Substitutions in a minibinder against Chlamydia phage 1 protein ORF5

The target was protein ORF5 from Chlamydia phage 1.

Target sequence: MHMFYYSIYDRKARSYGDLISFPSGEKEAAIRWFRDVVMDSDSKNILHRYPEDFDFCYIGYFDKDKGRFYPVDAGIVTIINAGEFFLDSEYRQEEV

Starting binder: SETIAELAARLLRAAAEGGPDSPESRELRDRAREAIGDDPEAVVEVLSALRGELLDQIESPDPESRDRFAAAYSNLRREFMELRREIRRQ

A model of the two together, with the target as the first chain:
Amino acid sequence: MHMFYYSIYDRKARSYGDLISFPSGEKEAAIRWFRDVVMDSDSKNILHRYPEDFDFCYIGYFDKDKGRFYPVDAGIVTIINAGEFFLDSEYRQEEV
Amino acid sequence: SETIAELAARLLRAAAEGGPDSPESRELRDRAREAIGDDPEAVVEVLSALRGELLDQIESPDPESRDRFAAAYSNLRREFMELRREIRRQ
């Protein structure tokens, strides 16, 4: 059984935020969660105000049976940039 | 036939399995570029399909497979993001 970990990279701060996890079979939930956070139009929401500055990244997985974390050997993977949600309404249809 | 989304998914698999310079990877890349033409929305469709395939593959139990897909995806994403910028410049 695995937990899959993601983080939001702030290009301006050059830092990764807190780890966010989803279990196996919930990959669409991760993208949907990120979209919902970005699309919240609260005036203090910097992911909405400056979306090009933020990357949603896959970090690695945690094997719950062995108690071990496995990062991606090729390095952290940029899944999608938050600015992309503002350019393509098709993402709304693909997040079901 | 084959949709642009199906083409993109096959491209990622081919690049991950045989490398970016494999004959199948090169052929599928050419077909994807031809299907895109000068349409920046078609590039977004390719990027979305690549991402969906990556997300399927990062749940693979084989860590070497996950690493190959991650690397291939990063390369293809960079290529198609640049293609989209080039098309929009026209």

All structures and effects on binding described here were computed, and none was tested by experiment.

The first variant changed binder Glu45 to Gln in helix 3 and Arg84 to His in helix 4. It scored about level with the starting design, which remained the incumbent, the best design so far and the basis for the next variant. Position 45 had no steady target contact in either form, and histidine lay against target Leu87 as arginine had.

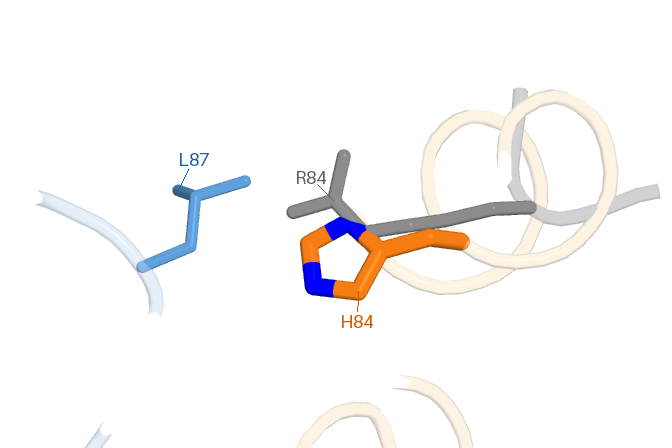
Arg84 to His beside target Leu87, with the old side chain gray, the new one orange and the target blue. In every panel, a dashed line is a polar contact in that particular model; the text goes by what most predictions agree on, which may be fewer bonds.

Leu55 to Asp in helix 3, together with Tyr73 to Ile in helix 4, came out far behind in the prediction. Leu55 had rested on target Lys27 and Ile31, while Tyr73 had covered target Val77 and Ile79 and hydrogen-bonded to the Ile79 backbone. The variant could not be placed reliably. Burying a charge or losing the tyrosine's contacts could each have been responsible.

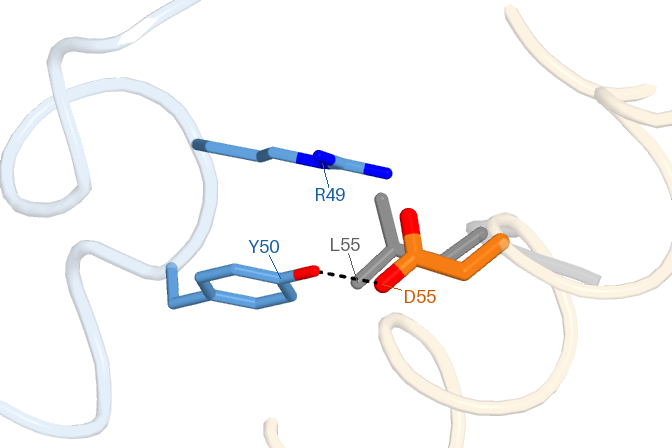
Leu55 to Asp with target Arg49 and Tyr50, the old binder overlaid on the new pose.

Arg77 to Leu, in helix 4, was predicted to diminish binding greatly. The arginine had formed a salt bridge with target Glu84, which leucine cannot do, and the modeled binding mode became uncertain. This suggested that the charge pair helped anchor the helix.

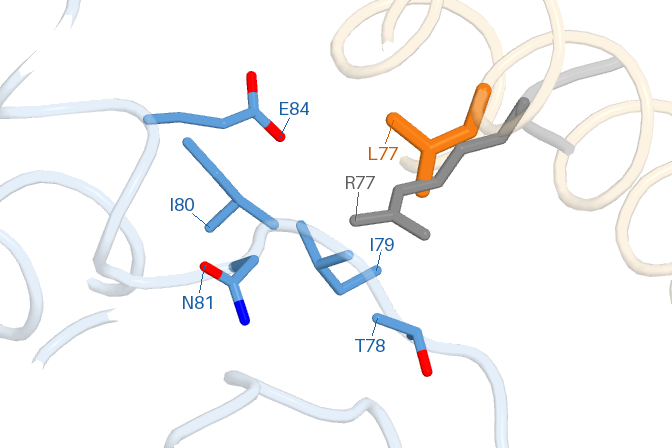
Arg77 to Leu with target Thr78 through Asn81 and Glu84.

Gly52 to Phe and Ile58 to Arg, both in helix 3, together scored far below the incumbent. Gly52 had grazed target Lys27, and Ile58 had leaned on target Tyr58. No dependable complex emerged, perhaps because the ring lacked room or because a charged side chain replaced a hydrophobic contact.

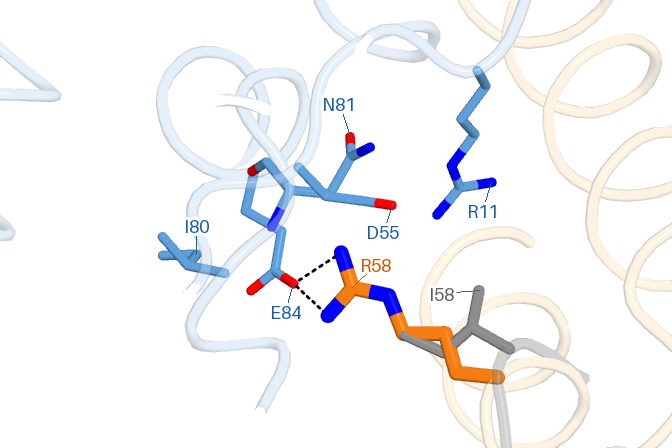
Ile58 to Arg with target Arg11, Asp55 and Glu84, the old binder overlaid on the new pose.

Gly52 to Ser, paired with Ala70 to Leu in helix 4, was predicted to boost binding greatly, and this variant became the incumbent. Ala70 had scarcely reached target Val72 and Val77, whereas leucine settled against both and against Tyr58. Ser52 made no steady contact. Better filling of this hydrophobic patch was the likelier explanation, although the substitutions were not separated.

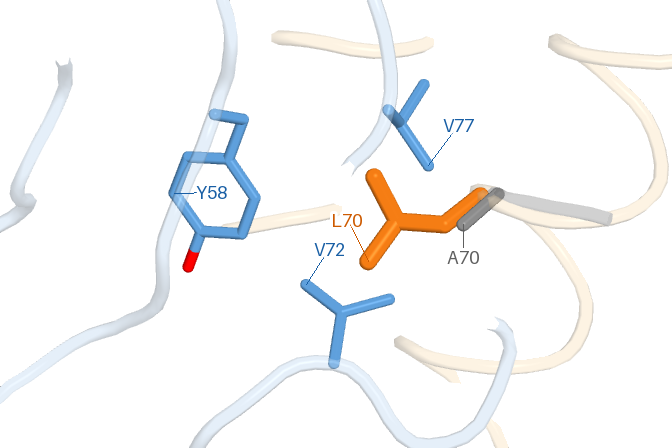
Ala70 to Leu with target Tyr58, Val72 and Val77.

With Val44 to Tyr in helix 3 and Tyr73 to Leu, predicted affinity fell sharply. Position 44 exchanged target Asp88 for Glu84 and Leu87. Leu73 still touched target Ile79 but lost Val77 and, having no hydroxyl, the backbone hydrogen bond. Both variants lacking Tyr73 had fared badly, which pointed to that residue, though each carried another substitution.

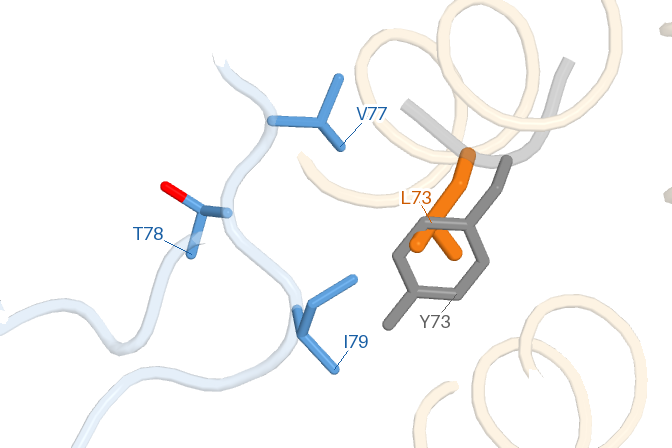
Tyr73 to Leu with target Val77, Thr78 and Ile79.

The next variant combined Arg77 to Asn with Arg84 to Tyr and came out far behind in the prediction. Tyr84 kept the contact with target Leu87, hydrogen-bonded to its backbone and reached Tyr91. The short, neutral Asn77, however, only brushed target Glu84. As with leucine at this position, the missing salt bridge was the probable cost.

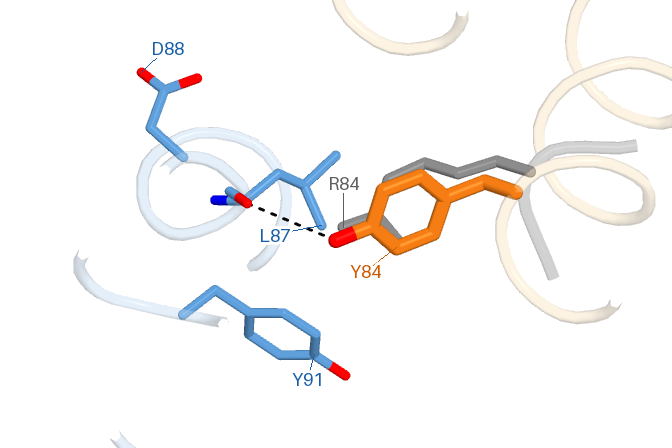
Arg84 to Tyr with target Leu87, Asp88 and Tyr91.

Arg51 to Met in helix 3, with Asp67 to Asn in helix 4, was predicted to be harmless but no improvement, so the incumbent stayed. Methionine gave up a salt bridge to target Glu84, kept Ile79 and Ile80, and added Ile31. Asn67 replaced a like-charge approach to target Asp73 with hydrogen bonds. The gains and losses may have canceled.

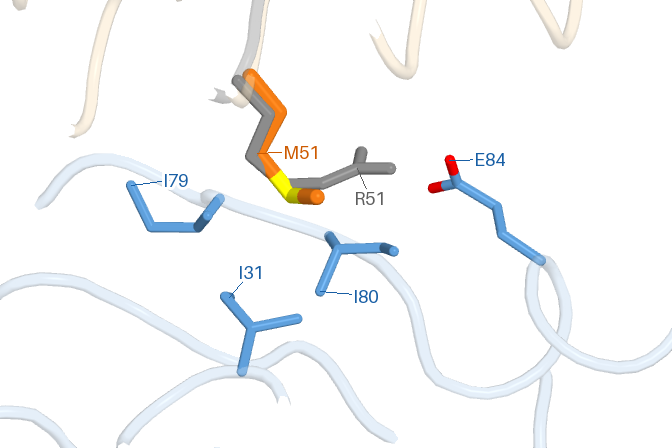
Arg51 to Met with target Ile31, Ile79, Ile80 and Glu84.

Arg66 to Ala, in helix 4, scored above the incumbent and replaced it. The arginine had lain against target Tyr61 and hydrogen-bonded to it, while alanine made no steady contact. Binder Arg77 newly touched target Thr78, but the contacts did not clearly explain the gain. Alanine's preference for helices may have contributed.

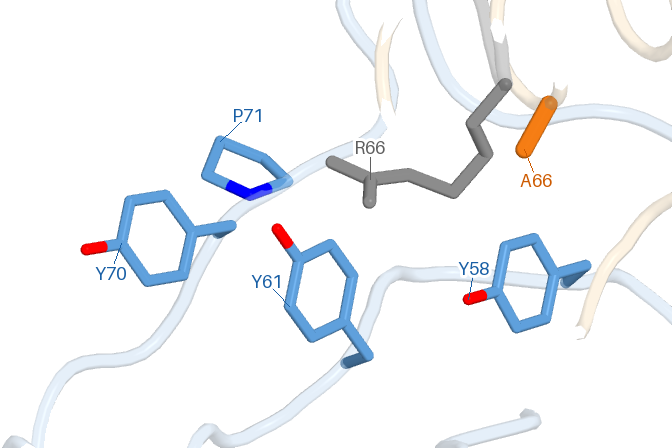
Arg66 to Ala with target Tyr58, Tyr61, Tyr70 and Pro71.

Arg84 to Tyr, now alone, left predicted affinity essentially unchanged and was not kept. Tyrosine met target Leu87 just as arginine did. This strengthened the inference that Asn77 had caused the earlier paired variant's decline.

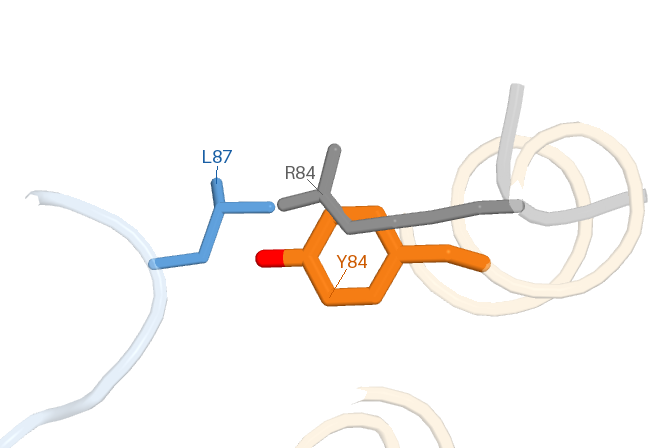
Arg84 to Tyr with target Leu87.

Arg51 to Tyr with Leu70 to Phe was predicted to be very harmful. Tyr51 gained target Ile31 but lost Ile80 and the Glu84 salt bridge, and Phe70 traded target Val72 for Ile79. The binder shifted, and its Ile58 left target Tyr58. One or both rings may have been too bulky for the original fit.

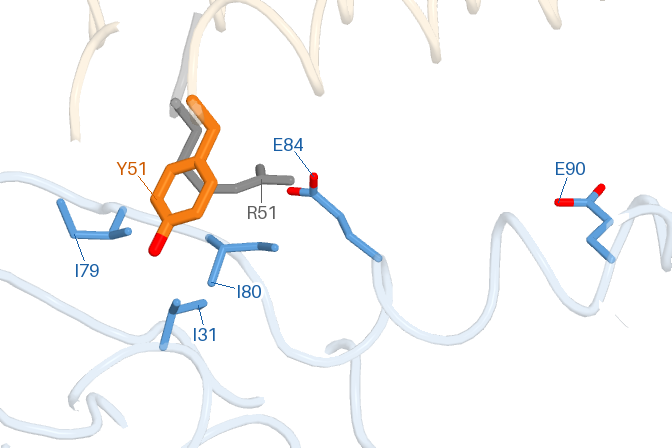
Arg51 to Tyr with target Ile31, Ile79, Ile80, Glu84 and Glu90.

Glu41 to Ser in helix 3 and Arg88 to Lys in helix 4 came out slightly ahead in the prediction, and both were carried forward. Glu41 had sat against target Asp88, bringing negative charges together, and serine withdrew from that contact. Binder position 88 had no steady partner before or after, so relief of repulsion was the more plausible cause.

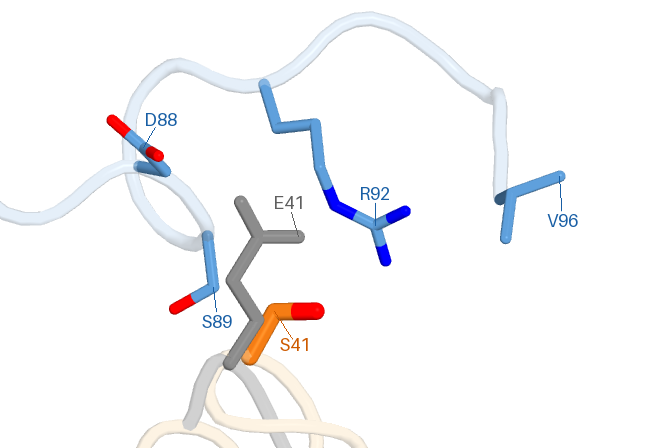
Glu41 to Ser with target Asp88, Ser89, Arg92 and Val96.

Glu59 to Leu, in helix 3, was predicted to diminish binding. Glutamate had touched target Phe4, Ser24 and Lys27 and hydrogen-bonded to the backbone of Gly25. Leucine retained Phe4 and Lys27 but lost Ser24 and the hydrogen bond, suggesting that this loop favored a polar partner.

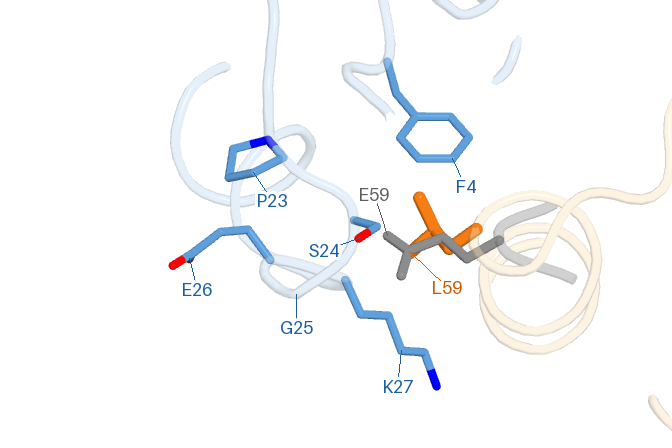
Glu59 to Leu with target Phe4 and Pro23 through Lys27.

A variant carrying Pro61 to Ala, in the loop between helices 3 and 4, and Arg84 to Asn scored far below the incumbent. Asn84 lost target Leu87 and instead made a backbone hydrogen bond to Tyr91. Binder position 61 had no steady contact either way. The cost could have come from uncovering Leu87 or from loosening a loop that proline had stiffened.

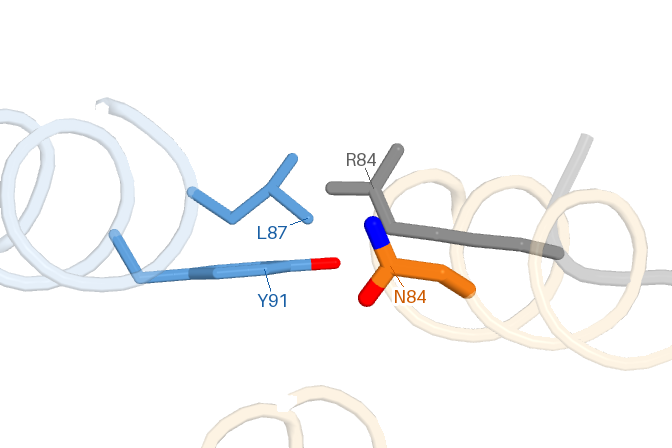
Arg84 to Asn with target Leu87 and Tyr91.

When Ser41 to Thr accompanied Glu59 to Gln, predicted affinity fell. Thr41 only skimmed target Asp88. Gln59 preserved target Phe4 and the Gly25 hydrogen bond but lost Ser24 and Lys27. Read alongside the leucine variant, this suggested that hydrogen bonding was insufficient and that glutamate's charge mattered, though threonine may have shared the blame.

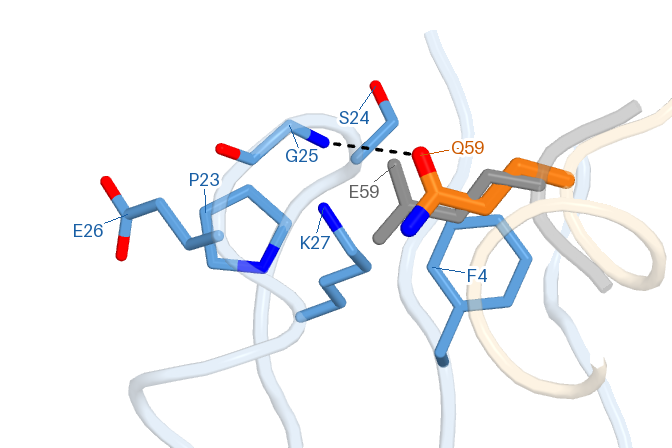
Glu59 to Gln with target Phe4 and Pro23 through Lys27.

Asp56 to Gln, in helix 3, scored on a par with the incumbent, which was retained. Glutamine stayed against target Lys27 without aspartate's salt bridge. That bridge appeared dispensable, although new contacts elsewhere, including a hydrogen bond from binder Ser52 to target Glu28, may have compensated.

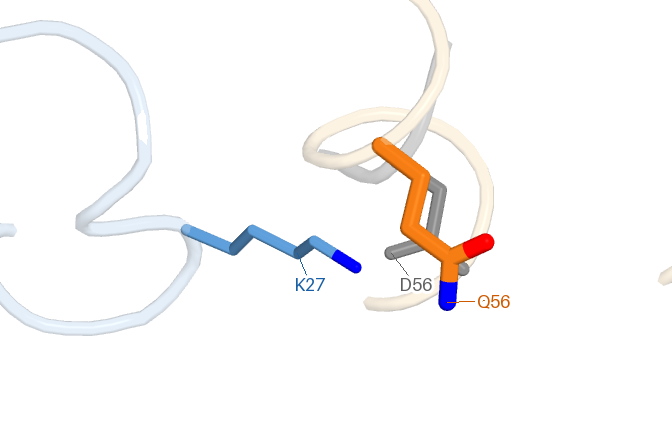
Asp56 to Gln with target Lys27.

Leu70 to Asn was predicted to be strongly harmful. Asparagine still reached target Val72 and Val77 but lost Tyr58. Because it is close to leucine in size, the result suggested that this patch needed a nonpolar occupant. An amide there would shed water without finding good hydrogen-bond partners.

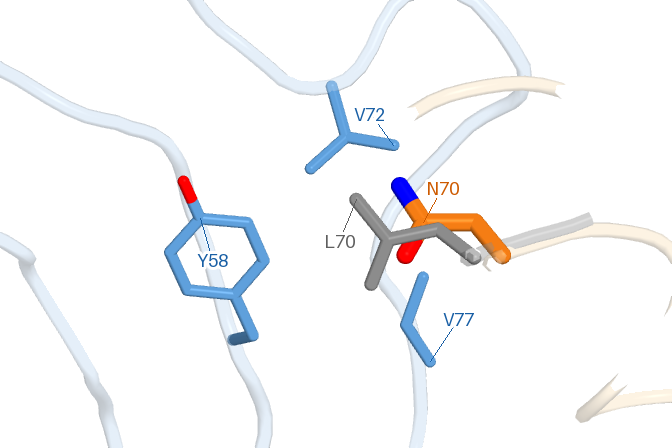
Leu70 to Asn with target Tyr58, Val72 and Val77.

Arg51 to Trp, with Pro63 to Leu in helix 4, came out far behind in the prediction. Arg51 had stretched across target Ile79 and Ile80 to Glu84, while Pro63 had only a marginal contact with target Tyr61. The variant's placement was too uncertain to interpret, leaving crowding by tryptophan and disturbance of the helix's start as possibilities.

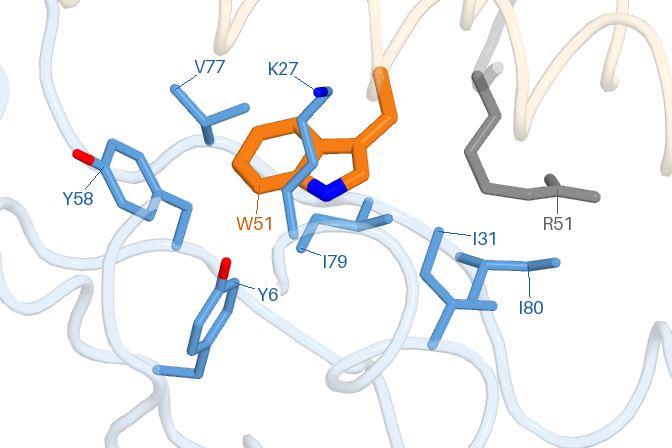
Arg51 to Trp with target Tyr6, Ile31, Ile79 and Ile80.

The best design overall carried Glu41 to Ser, Gly52 to Ser, Arg66 to Ala, Ala70 to Leu and Arg88 to Lys. It scored far above the starting design, and its interface was modeled with confidence.

Final binder: SETIAELAARLLRAAAEGGPDSPESRELRDRAREAIGDDPSAVVEVLSALRSELLDQIESPDPESADRFLAAYSNLRREFMELRREIKRQ

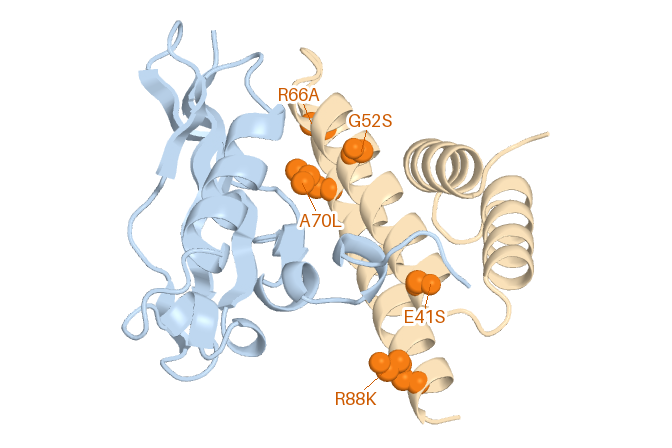
The final complex, with the target pale blue, the binder pale orange and side chains that differ from the start as orange spheres.

The predictions favored a binder whose helices 3 and 4 covered the target's hydrophobic surface and secured it with selected polar contacts. Single substitutions supported a nonpolar leucine at position 70 against target Tyr58, Val72 and Val77, arginine at 77 opposite target Glu84, and glutamate at 59 beside the target's Gly25 loop. Paired substitutions suggested, less directly, keeping hydrophobic Leu55 and Ile58, along with Tyr73 for its ring and its hydrogen bond to the target's Ile79 backbone.

Binder position 51 appeared to suit a long, flexible side chain such as arginine or methionine, and position 84 accepted arginine, histidine or tyrosine against target Leu87. Position 56 did not need its charge, and the predictions preferred alanine at 66 and, more tentatively, serine at 41. They disfavored a polar residue at 70 and neutral replacements at 59 or 77. On the evidence of paired changes only, they also argued against aromatic rings at 51, 52 or 70, charges at 55 or 58, asparagine at 84, and removal of Pro61 or Pro63.